The target was a dinitrogenase iron-molybdenum cofactor biosynthesis domain-containing protein from a Candidatus Lokiarchaeota archaeon, or possibly just one domain of it. The site was a helix bearing both charged and hydrophobic side chains, together with a nearby strand and the surrounding loops.

The target sequence: MDIIAIPSHRKGGLNEIVYPKFGKCDSFTFITLDNNEITQVKVIENSAAEETRSRGTLAAKIVRNNRAEKLIVSKLGPNASMALNSLKIKTYRAPAGKILVKDLVALYLKGKLKITSSKDLIVDPDQE

The starting binder, a 120-residue nanobody: QVQLVESGGGMVQPGGSLRLSCAASGFTFSDYIMSWVRRAPGKGPEWVSSILSGGNITLYADSVKGRFTISRDNAKNTLYLQMNSLKPEDTALYYCAKEHFTTSNAYDDWGQGTQVTVSS

Predicted complex (target, then binder):
Amino acid sequence: MDIIAIPSHRKGGLNEIVYPKFGKCDSFTFITLDNNEITQVKVIENSAAEETRSRGTLAAKIVRNNRAEKLIVSKLGPNASMALNSLKIKTYRAPAGKILVKDLVALYLKGKLKITSSKDLIVDPDQE
Amino acid sequence: QVQLVESGGGMVQPGGSLRLSCAASGFTFSDYIMSWVRRAPGKGPEWVSSILSGGNITLYADSVKGRFTISRDNAKNTLYLQMNSLKPEDTALYYCAKEHFTTSNAYDDWGQGTQVTVSS
């Protein structure tokens, strides 16, 4: 059993667009995988998005509290990177451009995404 | 009742080109990853290419990279495969396949196939 977090637009879920920035996403979609099959989809609103301080750290705690050991994302802030590493959450780089949550999961399951150091995902130093 | 109907196959010389089409009906085409799978004489199925639901992400087997281009037109419910620089080893029956919604690399539906023959 494997649980992956994906930052998502709006109400999230398989048919929504992946949100590129970790701390500011509208929601996190949590995907439970078993033997190459999606067995559960759970969406949690990102309560950290409205915070002016510690947004990235709080978002990382949401991911951990929902038992995800893996995160697929395009962009992190330095605080988010530090928090994710401290929480031992593995990070994978999401491809650029619009992508549906279900298509990103398919790329992961097809072996097309690789573990990437969270520091390599820092693209904006704005403290997320 | 899902229907997948391939067309555009034929006989060509090495180095030639063909464009395959697959007309889809009976399901919401834009919700599914679509694939081309081929079966050479006396061999099992070989995955060739996939295109994700939105049409902007494509995957290729190493044997066809740089020569084949998969595309889709979600408004026309049609999948395409442009095959350039064809080789004798590309000879096969080419199937259009609908990937299972929640199980990666599992196909729930297949067309009848269209024959591609590359004679040297």
């Amino acid at each position: 059993m494997d649980i992956i977090a994906i930052p998502s637009h709006r109400k999230g879920g398989l048919n929504e667009i992946v949100y590129p920035k970790f701390g500011k996403c509208d929601s996190f979609t949590f995907i439970t995988l078993d033997n190459n099959e999606i067995t559960q989809v759970k969406v949690i609103e990102n309560s950290a998005a409205e915070e002016t301080r510690s947004r990235g750290t709080l978002a990382a705690k949401i991911v951990r509290n929902n038992r995800a050991e893996k995160l697929i994302v395009s962009k992190l802030g330095p605080n988010a990177s530090m928090a994710l590493n401290s929480l031992k959450i593995k990070t994978y780089r999401a491809p650029a451009g619009k992508i549906l949550v279900k298509d990103l999961v398919a790329l992961y399951l097809k072996g097309k995404l690789k573990i990437t150091s969270s520091k390599d995902l820092i693209v904006d130093p704005d403290q997320e | 009742q899902v229907q997948l109907v391939e067309s555009g196959g034929g006989m060509v010389q090495p180095g030639g080109s063909l464009r395959l089409s697959c007309a889809a009906s009976g399901f919401t085409f834009s919700d599914y990853i679509m694939s081309w799978v081929r079966r050479a004489p006396g061999k099992g199925p070989e995955w060739v290419s996939s295109i994700l639901s939105g049409g902007n992400i494509t995957l290729y087997a190493d044997s066809v990279k740089g020569r084949f281009t998969i595309s889709r037109d979600n408004a026309k419910n049609t999948l395409y495969l442009q095959m350039n620089s064809l080789k004798p080893e590309d000879t096969a029956l080419y199937y259009c396949a609908k990937e299972h919604f929640t199980t990666s690399n599992a196909y729930d539906d297949w067309g009848q196939g269209t024959q591609v023959t590359v004679s040297s």

Residues were numbered sequentially along each chain, without an antibody numbering scheme. All structures and outcomes were predictions, with no affinity measurements behind them.

In the starting model, the binder's CDR1 loop reached target Lys102, CDR2 lay against target Asp103 and Leu107, and CDR3 spanned target Asn36, Ile38 and Lys110. At each step, a script made substitutions in the best design so far, the parent sequence.

## Step 1: Glu99Gln

Glu99Gln, in CDR3, made the modelled interaction much weaker. The glutamate had formed a salt bridge with target Lys110, and the variant could not be placed reliably on the target. Glutamine is about the same size but neutral, which suggested that the negative charge mattered.

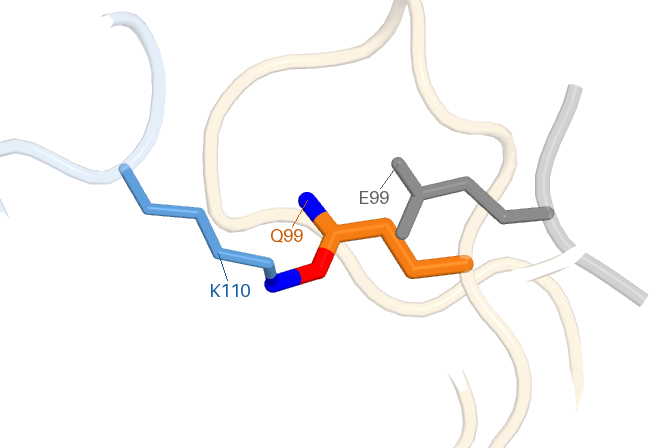
Glu99Gln near target Lys110, with the old side chain in gray, the new one in orange and the target in blue. Here and below, any dashes link polar atoms that lie close in one sampled model; the text counts only contacts that most of the models share.

## Step 2: Leu52Met/Ser53Ala

With Leu52Met/Ser53Ala in CDR2, the modelled interaction became far weaker. Binder Leu52 had rested against target Asp103 and Leu107, while Ser53 hydrogen-bonded to that aspartate through both backbone and side chain. No dependable binding geometry emerged. Losing the serine hydroxyl was a plausible cause, although the more flexible methionine could also have contributed.

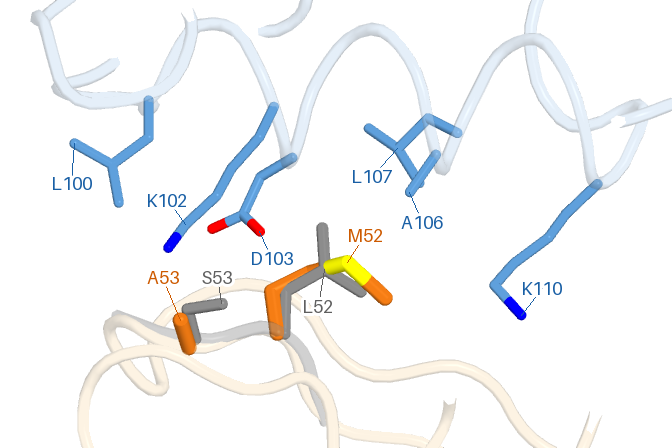
Leu52Met/Ser53Ala laid onto the parent's pose, near target Asp103 and Leu107.

## Step 3: Thr102Lys

The CDR3 substitution Thr102Lys weakened the modelled interaction. The threonine had shared a backbone hydrogen bond with target Ile38, whereas the lysine only grazed that region. Binder Ser104 gained contact with target Lys110 but lost its backbone bond to target Asn36. Replacing a short, branched residue with a long one may have loosened the loop's backbone pairing.

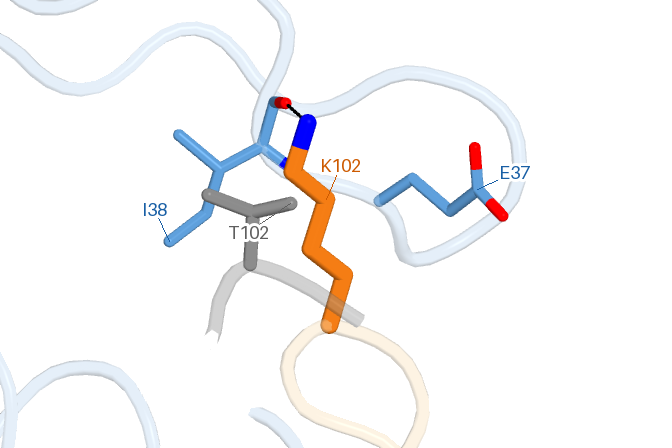
Thr102Lys beside target Glu37 and Ile38.

## Step 4: Asn105Asp

Asn105Asp, also in CDR3, left the modelled interaction much weaker. The asparagine had hydrogen-bonded to target Lys110, so an aspartate might have offered a salt bridge, yet the variant's placement was uncertain. Perhaps a second acid was unfavorable near a lysine already paired with binder Glu99.

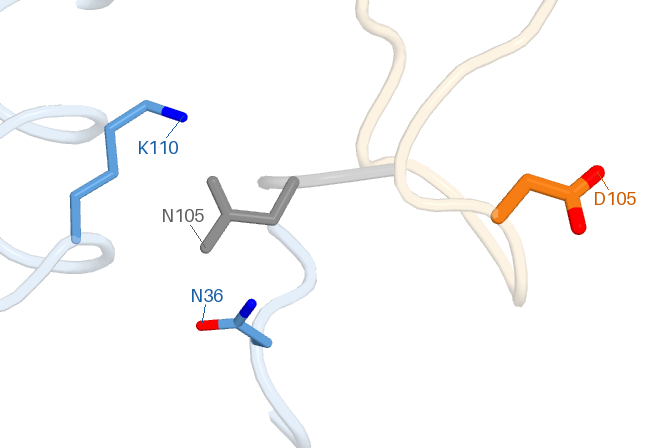
Asn105Asp superimposed on the parent's pose, with target Asn36 and Lys110.

## Step 5: Ser104Asn

After Ser104Asn in CDR3, the modelled interaction got stronger. The asparagine kept the serine's backbone bond to target Asn36 and its contact with Leu109, and added hydrogen bonds to target Asn36, Lys110 and the Leu109 backbone. The longer amide, both a donor and an acceptor, apparently reached partners that serine could not.

Nearby, binder Phe101 settled against target Leu14 and binder Thr102 against target Ile38, although binder Leu59 left target Leu107. This variant became the parent sequence.

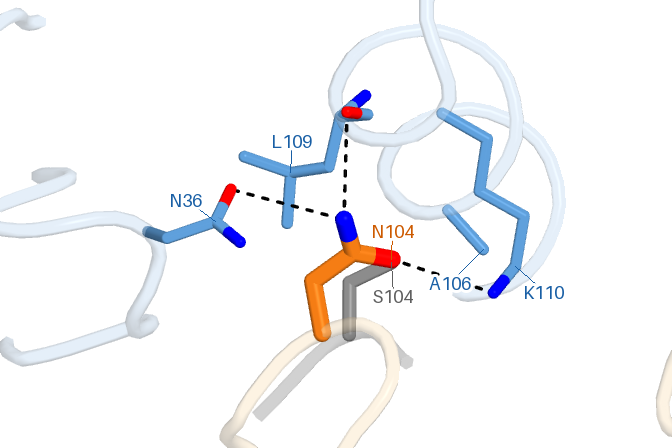
Ser104Asn among target Asn36, Ala106, Leu109 and Lys110.

## Step 6: Ser53Tyr/Ile57Met

Ser53Tyr/Ile57Met, in CDR2, sharply weakened the modelled interaction, and no convincing complex was predicted. Tyrosine put a large ring where the small serine had bonded to target Asp103, while methionine replaced a branched residue lying against target Ile99 and Leu107. Either could have spoiled the fit.

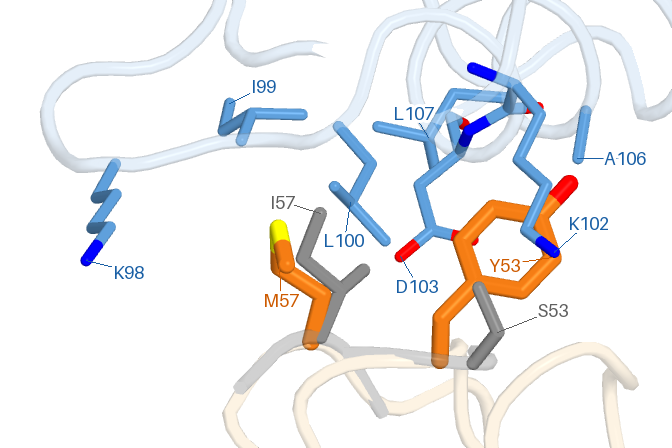
Ser53Tyr/Ile57Met laid onto the parent's pose, near target Ile99, Asp103 and Leu107.

## Step 7: Asn104Pro

Asn104Pro, in CDR3, gave a weaker modelled interaction. The proline nestled against target Ala106 and Leu109, and binder Leu59 regained target Leu107, but the asparagine's hydrogen bonds all disappeared. Proline has neither a backbone NH nor a polar side chain, and in this parent sequence its packing seemed not to repay the loss.

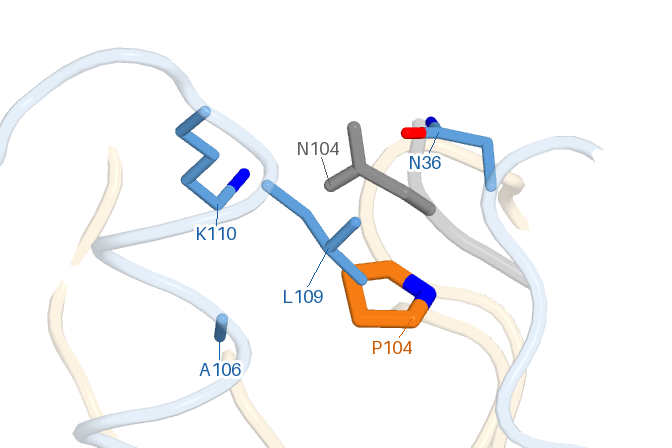
Asn104Pro with target Asn36, Ala106, Leu109 and Lys110.

## Step 8: Leu52Tyr/Ile57Tyr

When Leu52Tyr/Ile57Tyr entered CDR2, the modelled interaction got much weaker. Both rings kept the old partners, with Tyr52 adding target Ala106 and Tyr57 adding target Pro95. Other contacts appeared too, but binder Asn56 lost its hydrogen bond to the target Lys98 backbone, and binder Leu59 and Phe101 parted from target Lys112 and Leu14, respectively. The bulky rings may have shifted the binder out of a better fit.

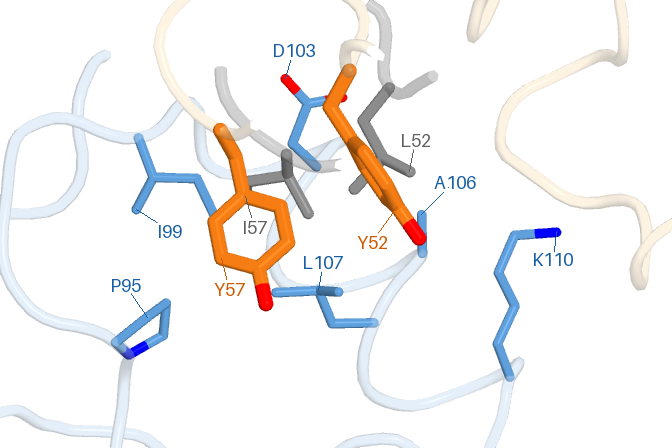
Leu52Tyr/Ile57Tyr near target Pro95, Ile99, Asp103, Ala106 and Leu107.

## Step 9: Ile57Thr

On its own, Ile57Thr in CDR2 made the modelled interaction far weaker. The isoleucine had covered target Ile99 and Leu107, and the variant found no well-defined position. Threonine is also branched, but smaller and polar, so it probably suited this hydrophobic patch poorly.

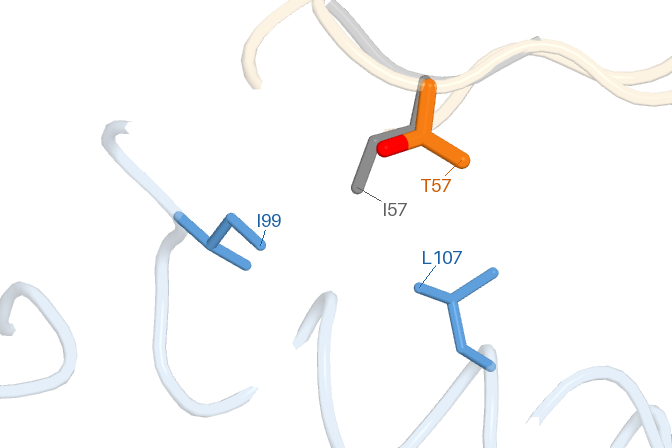
Ile57Thr superimposed on the parent's pose, beside target Ile99 and Leu107.

## Step 10: Ser30Asp/Thr102Lys

Ser30Asp/Thr102Lys changed CDR1 and CDR3 together, and the modelled interaction weakened greatly. Binder position 30 had no lasting target contact before or after. This time the new lysine preserved both the backbone bond and the packing with target Ile38, so the contacts did not explain the result.

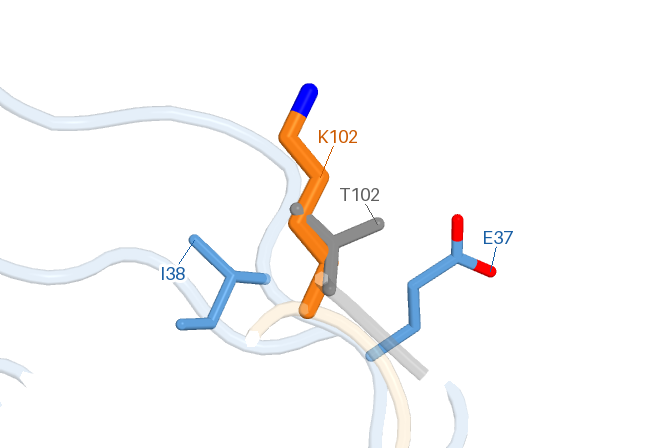
The Thr102Lys substitution next to target Glu37 and Ile38.

## Step 11: Gly54Phe/Asn105Gly

Gly54Phe/Asn105Gly changed CDR2 and CDR3 together, and the modelled interaction grew stronger. Binder Gly54 had offered a backbone hydrogen bond to target Asp103; the phenylalanine instead lay against target Ile17, Lys98, Ile99 and Leu100, a largely hydrophobic surface suited to a ring. Binder Ile33 and Leu52 picked up target Asp103 and Ile99, respectively, and binder Ile57 moved from target Ile99 to Pro95.

Meanwhile, Gly105 gave up the asparagine's hydrogen bond and only brushed target Lys110. The new packing was an appealing explanation, but glycine might also have relaxed CDR3, and neither substitution was tested alone. Both were carried into the parent sequence.

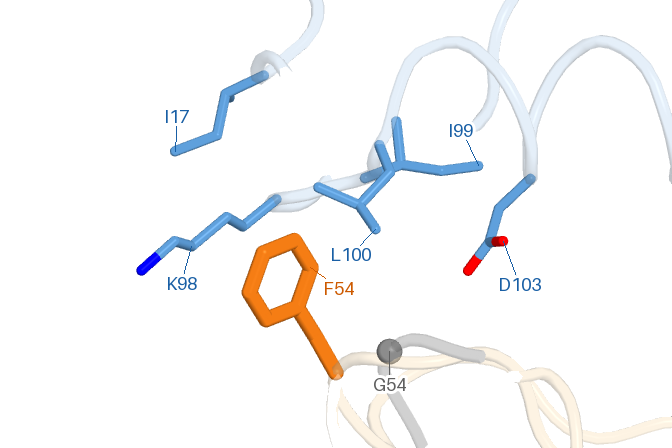
Gly54Phe among target Ile17, Lys98, Ile99, Leu100 and Asp103.

## Step 12: Asn104Pro

Asn104Pro came up again in CDR3, and here it strengthened the modelled interaction. As before, the proline traded hydrogen bonds for packing against target Ala106 and Leu109. In this parent, however, the asparagine had already lost its side-chain bond to target Asn36 and its bond to the Leu109 backbone, so there may have been less to give up. The neighboring Gly105 might also have helped the loop accommodate a rigid ring. The proline variant became the parent sequence.

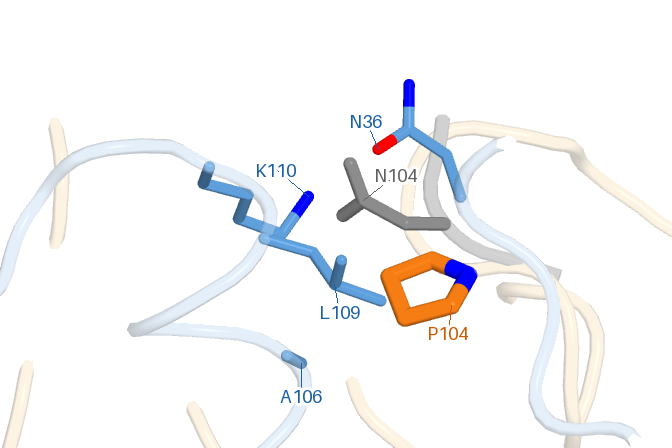
Asn104Pro beside target Asn36, Ala106, Leu109 and Lys110.

## Step 13: Leu59Glu

With Leu59Glu in CDR2, the modelled interaction got weaker. The leucine had touched target Leu107 and Lys112; the glutamate kept only the lysine contact and formed no salt bridge. It seemed to sacrifice hydrophobic packing without gaining a useful charge pair.

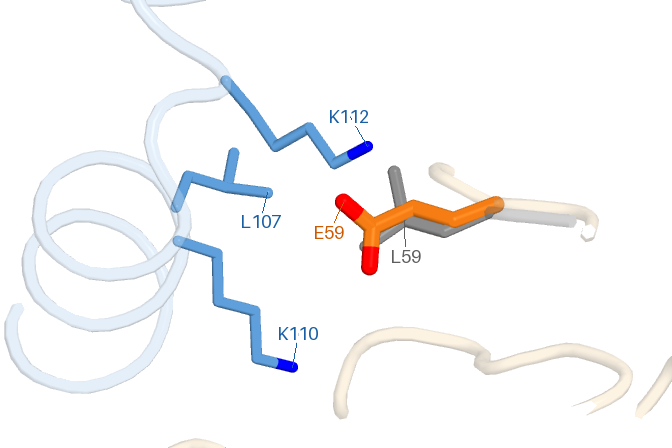
Leu59Glu near target Leu107, Lys110 and Lys112.

## Step 14: Glu99Leu/Phe101Leu

The CDR3 pair Glu99Leu/Phe101Leu produced a much weaker modelled interaction. Binder Leu99 still touched target Lys110 but could not form the salt bridge. Binder Leu101 kept target Leu14 and Lys102 while losing Asn15, and binder Pro104 slipped off target Ala106. The missing charge was a likely contributor, given step 1, though the loss of the ring could also have mattered.

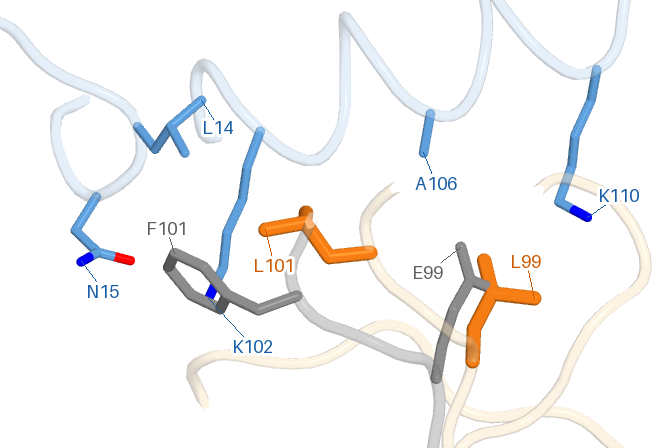
Glu99Leu/Phe101Leu with target Leu14, Asn15, Lys102, Ala106 and Lys110.

## Step 15: Phe54Gly/Phe101Ile

After Phe54Gly/Phe101Ile, in CDR2 and CDR3, the modelled interaction was far weaker. Glycine vacated the patch around target Ile17 and Leu100, and isoleucine only skimmed target Leu14, Ile38 and Lys102. Binder Ile57 regained target Ile99, apparently too little to compensate. The result pointed to the value of aromatic packing, without showing which ring mattered more.

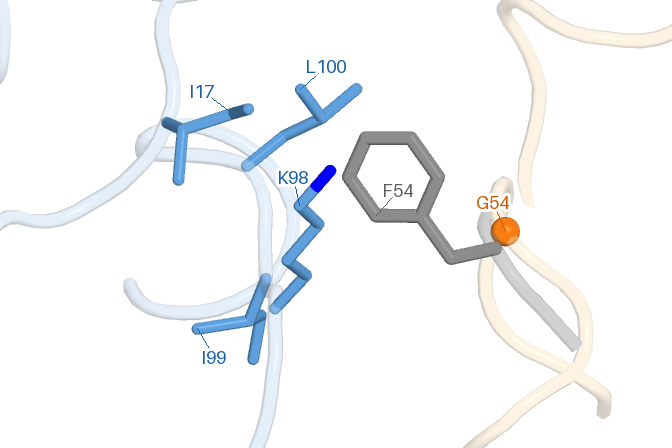
Phe54Gly beside target Ile17, Lys98, Ile99 and Leu100.

## Step 16: Ser53Met/Leu59Ile

Ser53Met/Leu59Ile, in CDR2, greatly weakened the modelled interaction and left the binder's position unresolved. Methionine could not reproduce the serine's hydroxyl bond to target Asp103, and isoleucine altered the shape facing target Leu107 and Lys112. Every replacement of Ser53 had fared badly, though always alongside another substitution.

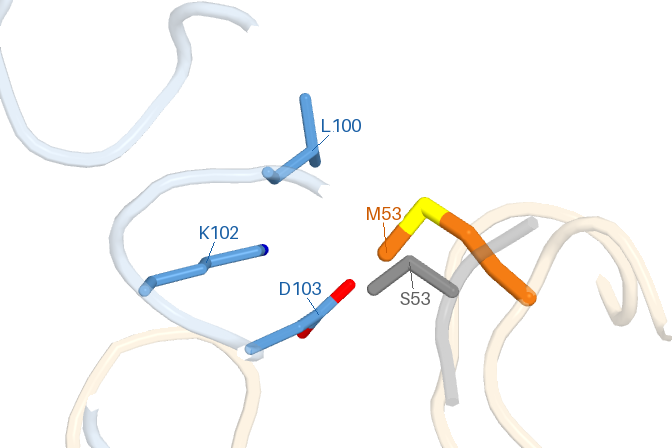
Ser53Met laid onto the parent's pose, near target Leu100, Lys102 and Asp103.

## What the predictions favored

The best design came from step 12. It carried Gly54Phe/Ser104Pro/Asn105Gly relative to the start, with a far stronger modelled interaction and a confidently predicted interface.

Its sequence: QVQLVESGGGMVQPGGSLRLSCAASGFTFSDYIMSWVRRAPGKGPEWVSSILSFGNITLYADSVKGRFTISRDNAKNTLYLQMNSLKPEDTALYYCAKEHFTTPGAYDDWGQGTQVTVSS

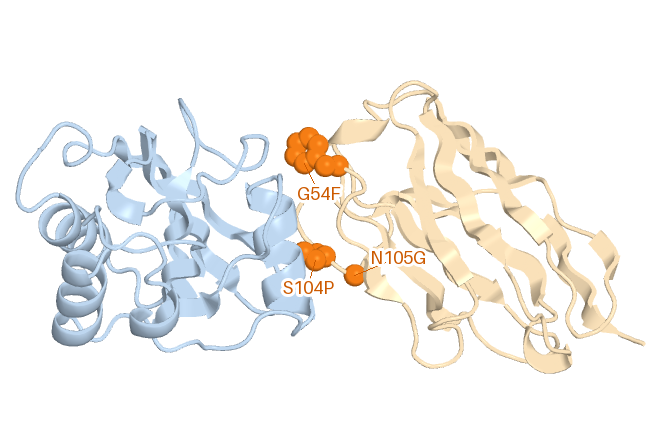
The whole final complex, with the target in pale blue, the binder in pale orange and the side chains that differ from the start as orange spheres.

Along the target helix, the predictions favored specific polar partners: an acidic binder Glu99 for target Lys110, and probably a small hydroxyl at Ser53 for target Asp103. Further hydrogen bonds tied binder Asp31, Asn56 and Thr102 to target Lys102, Lys98 and Ile38, respectively.

Around these, they favored well-fitted hydrophobic side chains. The binder's aromatic Phe54 covered the patch around target Ile17 and Leu100, and its Phe101 lay against target Leu14. Its aliphatic Leu52, Ile57 and Leu59 spanned target Pro95, Ile99 and Leu107. At binder position 104 the preference depended on context, with proline overtaking asparagine only once Phe54 and Gly105 were present.

The changes the predictions argued against were neutralizing binder Glu99, putting polar residues at 57 or 59, and introducing lysine at 102 or aspartate at 105. On the less direct evidence of paired substitutions, they also disfavored replacing Ser53, placing tyrosines at 52 and 57, and removing the rings at 54 and 101.